Side-chain substitutions in a minibinder for a DUF5348 domain-containing protein

A phenylalanine on an exposed strand, with acidic residues to either side, marks the binding site on this target, a DUF5348 domain-containing protein from Bacillaceae. Nothing here was measured: every structure and every effect on binding is a computed prediction.

Target sequence: MIFDVKDQKWKLWFGQQSYDTFEGMYFEIRIFNHYHRTSLGKEEGWFVTMEEDVSFDLRIFEVYKIRIISTELLTLFDDVPPF

Starting minibinder, 94 residues: SQEEIDKLFLQIYENGKKLEEALLAGDKRLIDILVPRILKLMKQHAALFDGLDIGSITAKAAYTYDNKGRKHLTVTARDKNGNIFIRQRVRADN

Predicted starting complex, target first:
């Protein structure tokens, strides 16, 4: 997940294709060796909300490794099989 | 190293979860232990990033309210320009 300065949005990259994110979108973020379920939010900046309603601001110059929840995957690839 | 950066981030997160539990329980002693611990961890986390002046990092805790009026205990570290380096928001009213 990489911040796009032109569009002022976080974008998901799968190979050479990018997909927009939206506020309230769920995904898993990798921190060290574990994936953590989060939701994307924006209030005075971009942040993720993690378990137990603990949230952290995203740093716009950082590249985040993410994993899509299976329901979200089907939404992003309606025209392409998810396998 | 990115490994050390991530490990300190996870320590901040784990202590944030404990802080949320302490806030819900009204455990003032534990809150007074956890808040300074998180502040110290945030400074240690910042020290691992190249190009940051660790002596100019400020870290503070305050009660804040979101757009829906929900109360948080917010722990924020800022650089010398006042930019947020790391901010953890922990729900304080449930």
């Amino acid at each position: 997940m990489i911040f796009d300065v032109k569009d002022q949005k976080w974008k998901l990259w799968f190979g050479q294709q990018s997909y927009d994110t939206f506020e309230g979108m769920y995904f898993e973020i990798r921190i060290f060796n574990h994936y953590h379920r989060t939701s994307l939010g924006k209030e005075e900046g971009w942040f993720v909300t993690m378990e137990e309603d603990v949230s952290f601001d995203l740093r716009i110059f950082e590249v985040y490794k993410i994993r899509i929840i299976s329901t979200e995957l089907l939404t992003l690839f309606d025209d392409v099989p998810p396998f | 190293s990115q490994e050390e950066i991530d490990k300190l981030f996870l320590q901040i997160y784990e202590n944030g979860k404990k802080l949320e539990e302490a806030l819900l329980a009204g455990d003032k002693r534990l809150i007074d232990i956890l808040v300074p611990r998180i502040l110290k961890l945030m400074k240690q986390h910042a020290a691992l990033f190249d190009g940051l002046d660790i002596g100019s990092i400020t870290a503070k805790a305050a009660y804040t309210y979101d757009n829906k009026g929900r109360k948080h205990l917010t722990v924020t570290a800022r650089d010398k320009n006042g930019n947020i380096f790391i901010r953890q928001r922990v729900r304080a009213d449930n």

That phenylalanine is the target's F56, which forms a hydrophobic surface with I31, F32, M50 and V54. The binder's first helix covers this surface and reaches the target's acidic run of E51, E52 and D53, while its third strand pairs with the target's backbone at S55 and D57. Each round makes one substitution in the current lead, the best design so far, and is judged against it.

Round 1 makes E21R in the binder's first helix, where the glutamate lies near the similarly charged E52 of the target. The variant scores above the starting design and becomes the current lead. R21 has no stable partner in this model, so the benefit probably comes from relieving repulsion. Elsewhere, binder E20 and V90 settle against target D53 and V54, respectively, and binder R87 loses a salt bridge to target E44.

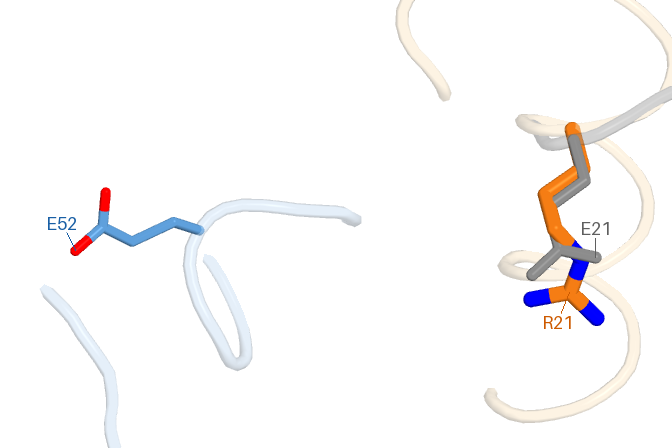
E21R beside target E52, with the old side chain in gray, the new one in orange and the target's residues in blue. The close-ups each come from a single predicted structure, whose polar contacts are dashed; the text counts only contacts that most of the models share.

Round 2 tries R87K in the third strand. The arginine pairs its backbone with target D57, rests against that residue and forms a salt bridge with it. The lysine variant is a far poorer predicted binder. It cannot be placed reliably on the target, so its contacts are unknown. Since the charge is preserved, the result suggests that arginine's reach or its flat, hydrogen-bonding guanidinium group matters.

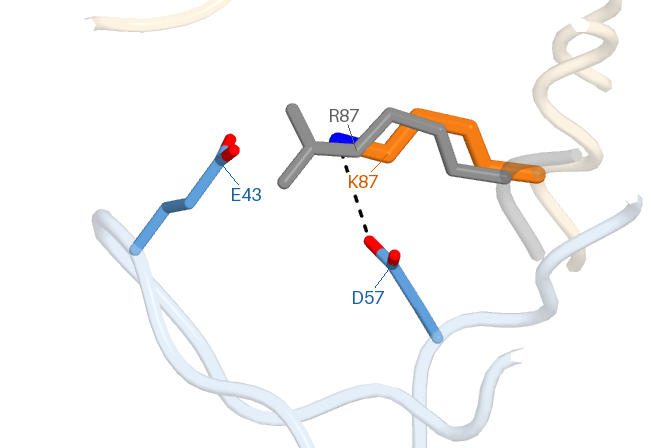
The R87K substitution, shown with target E43 and D57.

Further along that strand, round 3 makes R89H. This arginine lies against target F47, pairs with the backbone of S55 and also forms a salt bridge with D57. The modelled interface deteriorates sharply. Histidine keeps the backbone pairing and touches S55, but offers D57 a hydrogen bond in place of the salt bridge. A shorter, mostly neutral side chain is probably a poor match for this carboxylate.

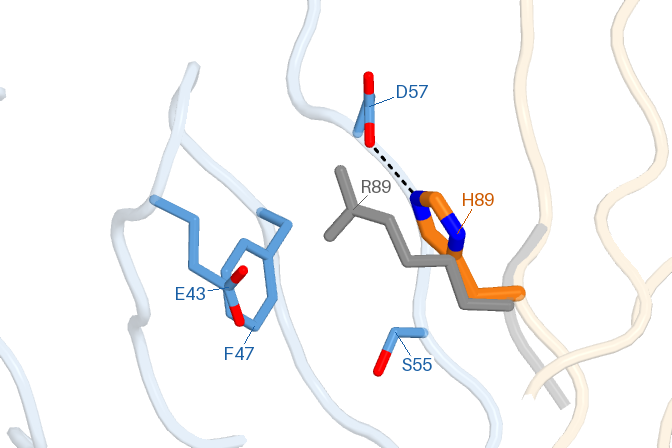
R89H among target residues E43, F47, S55 and D57.

Round 4 introduces D6W in the first helix, where aspartate sits against target I31 and F32 and hydrogen-bonds to the F32 backbone. The substitution is computed to be strongly unfavorable. Tryptophan touches both residues and reaches target Y64 as well, but the hydrogen bond is gone. Added hydrophobic surface apparently cannot make up for a well-placed polar anchor.

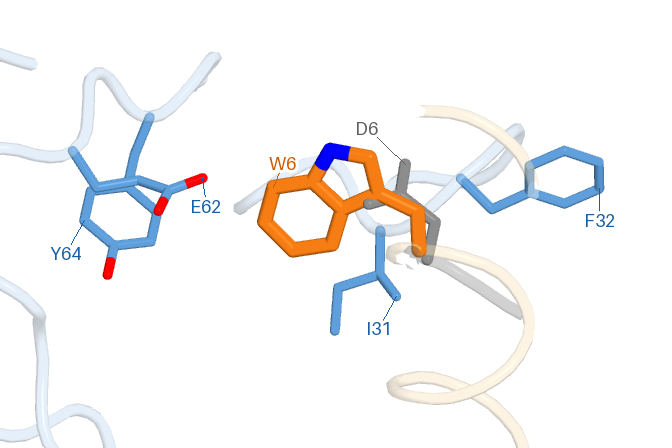
D6W with I31, F32, E62 and Y64 of the target.

In round 5, F85H replaces a third-strand phenylalanine that leans on target R59 and hydrogen-bonds to it through the binder's backbone. Predicted binding is about the same, and the current lead stays. Histidine retains the hydrogen bond without the packing, which suggests that the phenyl ring contributes little.

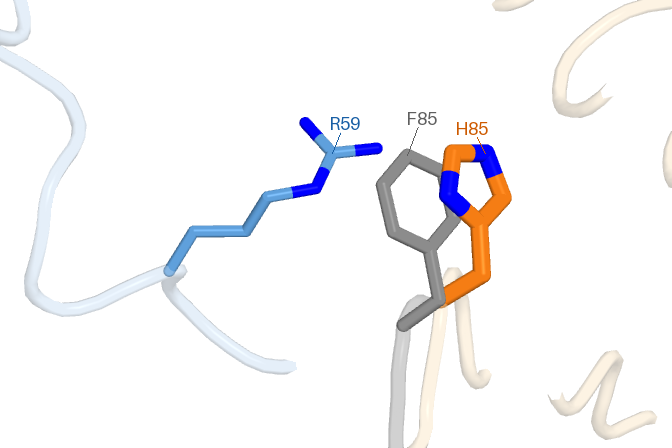
F85H next to target R59.

Round 6 makes F49K in the second helix, at another phenylalanine that rests on target R59. The modelled interface improves, and K49 is carried forward with R21. Lysine forms a salt bridge with target E62, which plausibly outweighs its closeness to the positive R59. Other shifts may contribute: binder K17 gains a salt bridge to target E51 and binder Y13 a hydrogen bond to that residue's backbone, although binder F85 loses its bond to R59.

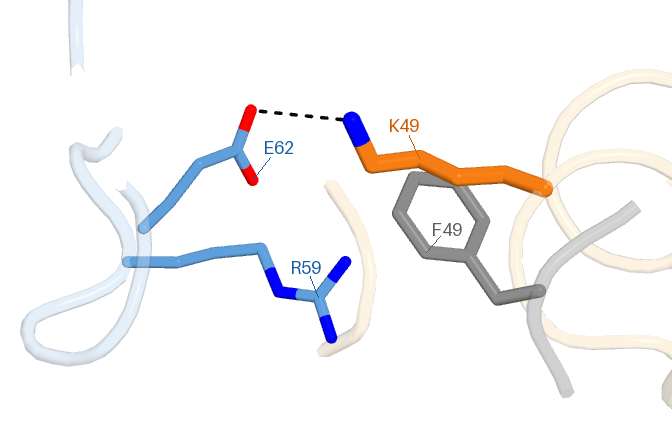
F49K alongside target R59 and E62.

Round 7 tests Y13T in the first helix. The tyrosine lies across target M50, V54 and F56 and hydrogen-bonds to the backbone of E51. This variant is predicted to bind much more weakly. Threonine touches target I31 and M50 but gives up V54, F56 and the hydrogen bond, probably because it is too short to fill the space. The links from binder D6 to the target's F32 backbone and from binder K17 to target E51 also disappear.

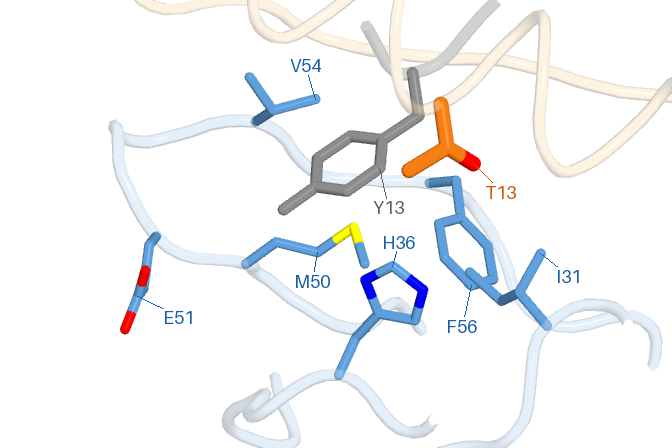
Y13T amid target I31, H36, M50, E51, V54 and F56.

Round 8 places N67H in a binder loop, where asparagine touches target E43 and bonds to it through its own backbone. The variant scores level with the current lead and is not kept. Histidine preserves these contacts and adds a side-chain hydrogen bond to E43. Such a bond between loops may gain little over the bonds both groups could make with water.

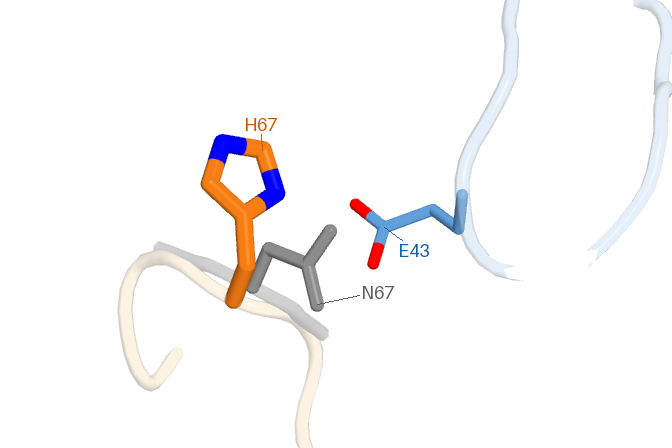
N67H and the target's E43.

Q88M, in round 9, alters a third-strand glutamine that lies against target V54 and F56. The computed effect is neutral, so glutamine stays. Methionine covers the same residues, suggesting that a side chain of this length already does the job and greater hydrophobicity adds little.

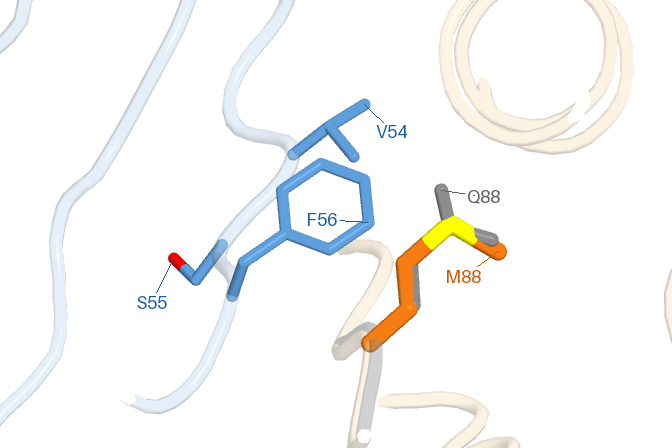
Q88M with target V54, S55 and F56.

Round 10 makes E20R in the first helix, where the glutamate sits close to the negative charge of target E52. The variant is predicted to bind more tightly, and R20 joins R21 and K49 in the current lead. The arginine lies along E52 and forms a salt bridge with target D53, so the likely explanation is that attraction replaces repulsion. Binder R91 also gains backbone pairing with D53. At target R59, binder K49 now packs in place of F85, which recovers its backbone hydrogen bond.

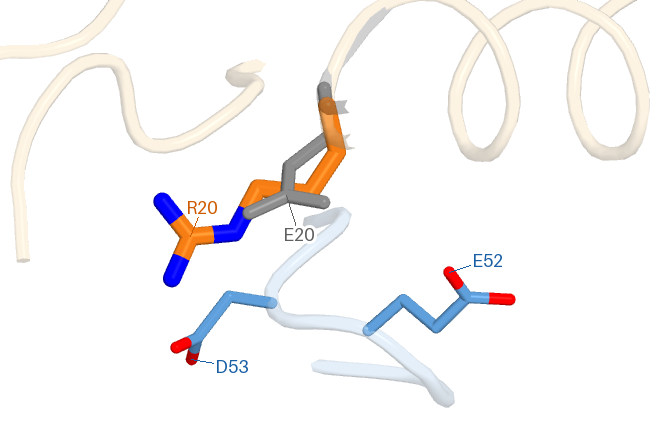
E20R beside target E52 and D53.

Round 11 makes Y13R, replacing the binder tyrosine that spans target M50, V54 and F56 and bonds to the E51 backbone. It scores far below the current lead. Arginine still reaches M50 and F56, and it touches and hydrogen-bonds to target H36, but the V54 contact and the E51 bond are lost. Taken with threonine, this implies that length is not enough and that the site suits an aromatic ring with a polar tip.

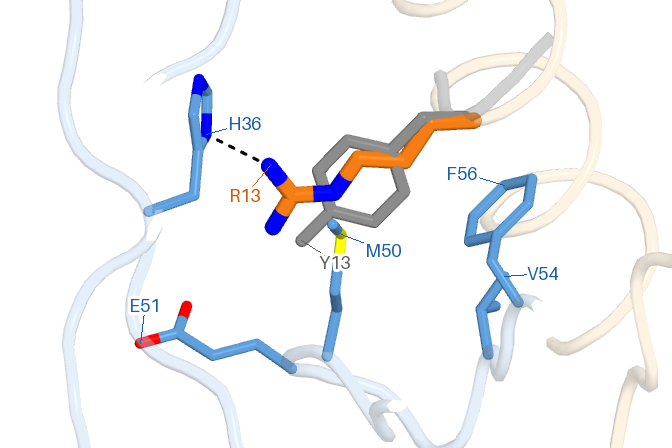
Y13R among target H36, M50, E51, V54 and F56.

In round 12 the substitution is F85Q, at a binder residue whose remaining contact is its backbone hydrogen bond to target R59. The modelled interface is neither better nor worse, and F85 is retained. Glutamine only grazes R59. Like histidine before it, it suggests that little depends on this side chain.

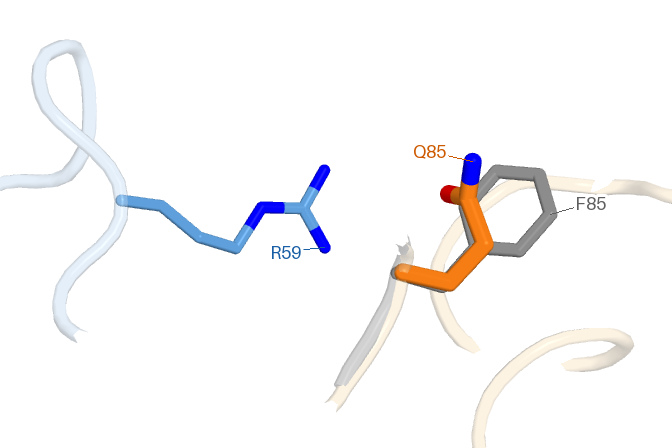
F85Q shown with target R59.

Round 13 tries E3G near the start of the first helix, where glutamate rests against target F32. Predicted binding hardly changes, leaving the current lead in place. Glycine makes almost no contact with F32, so this packing at the rim of the interface appears dispensable.

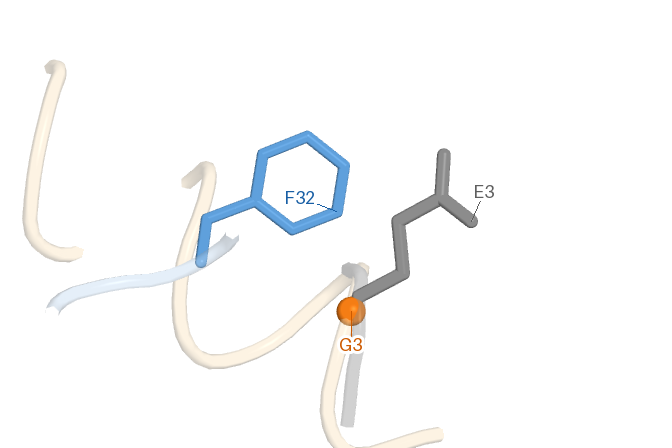
E3G near the target's F32.

Round 14 makes N67K at the loop asparagine that touches target E43 and bonds to it through the backbone. The two designs score about equally, and asparagine stays. Lysine keeps the same contacts and forms no salt bridge, despite its complementary charge. The backbone bond survives with every residue tried here, which may explain the tolerance.

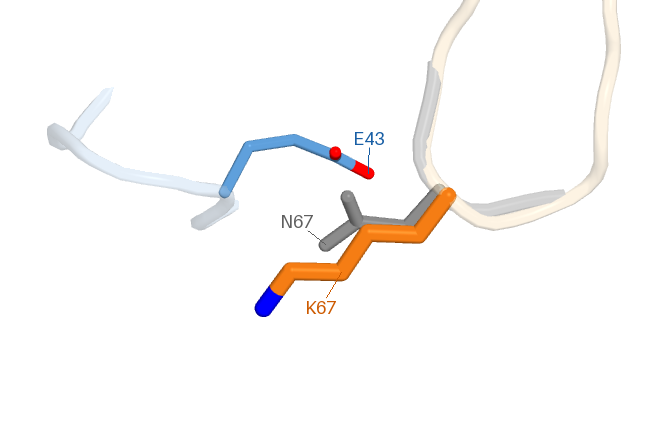
N67K next to target E43.

Y63W, in round 15, changes a tyrosine in the binder's first strand that has no consistent contact with the target. The substitution is computed to be neutral and is not adopted. Tryptophan finds no lasting partner either, the probable reason for the tie. Binder K49's packing and F85's hydrogen bond, both with target R59, drop away at no evident cost.

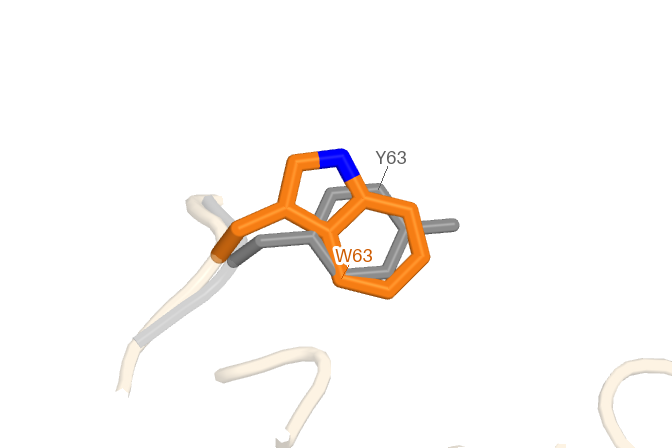
Y63W, with no target residue near enough to be drawn.

Round 16 makes R87D at the third-strand arginine that engages target D57 through backbone pairing, packing and a salt bridge. The variant scores far below the current lead. No dependable bound arrangement emerges, so there are no contacts to interpret. Aspartate would be expected to repel D57, but lysine also fares badly here, making the loss of arginine's particular geometry the likelier common cause.

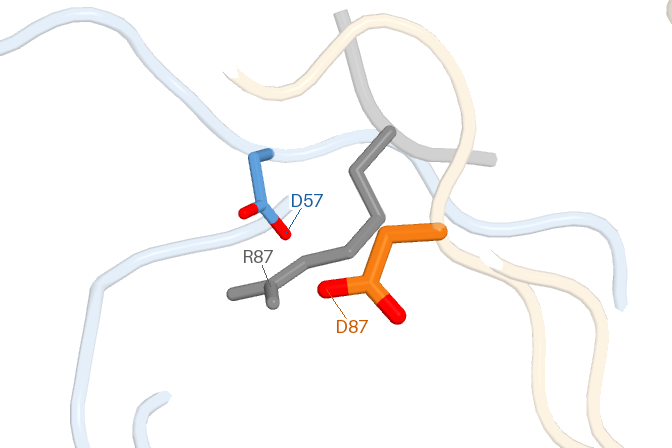
R87D laid onto the earlier design's pose, with target D57.

The best design of the series is the one from round 10, carrying E20R, E21R and F49K. It is a far better predicted binder than the start, and its interface is modelled with confidence. In that model, binder R21 forms a salt bridge with target E52, and binder D50 forms one with target R59.

Final sequence: SQEEIDKLFLQIYENGKKLRRALLAGDKRLIDILVPRILKLMKQHAALKDGLDIGSITAKAAYTYDNKGRKHLTVTARDKNGNIFIRQRVRADN

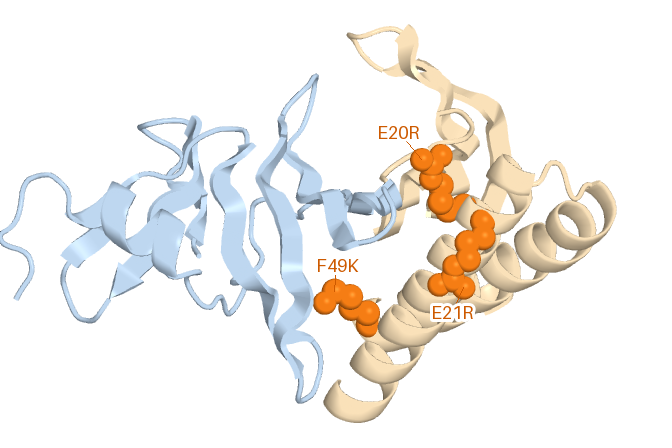
The whole final complex, with the target in pale blue, the binder in pale orange and the side chains that differ from the start as orange spheres.

The predictions favor a binder that pairs a strand with the target's D53 to D57 segment and presents arginines at positions 87 and 89 to D57. On the first helix, they favor tyrosine at 13, covering target M50, V54 and F56 while bonding to the E51 backbone, and aspartate at 6, bonding to the target's F32 backbone. Binder F9, L10, I12 and I86 supply hydrophobic packing around target I31 and F56, though no substitution tests them.

Around this core, the predictions favor positive charge facing the target's acids: arginines at binder positions 20 and 21 near target E52 and D53, and lysine at 49 near target E62. Binder positions 3, 63, 67, 85 and 88 accept the alternatives tried without computed gain. The changes to avoid are placing acidic side chains beside the target's acidic run, replacing either arginine at target D57 (even with lysine, in the case of position 87), and trading the fitted, hydrogen-bonding side chains at 6 and 13 for ones that merely offer other contacts.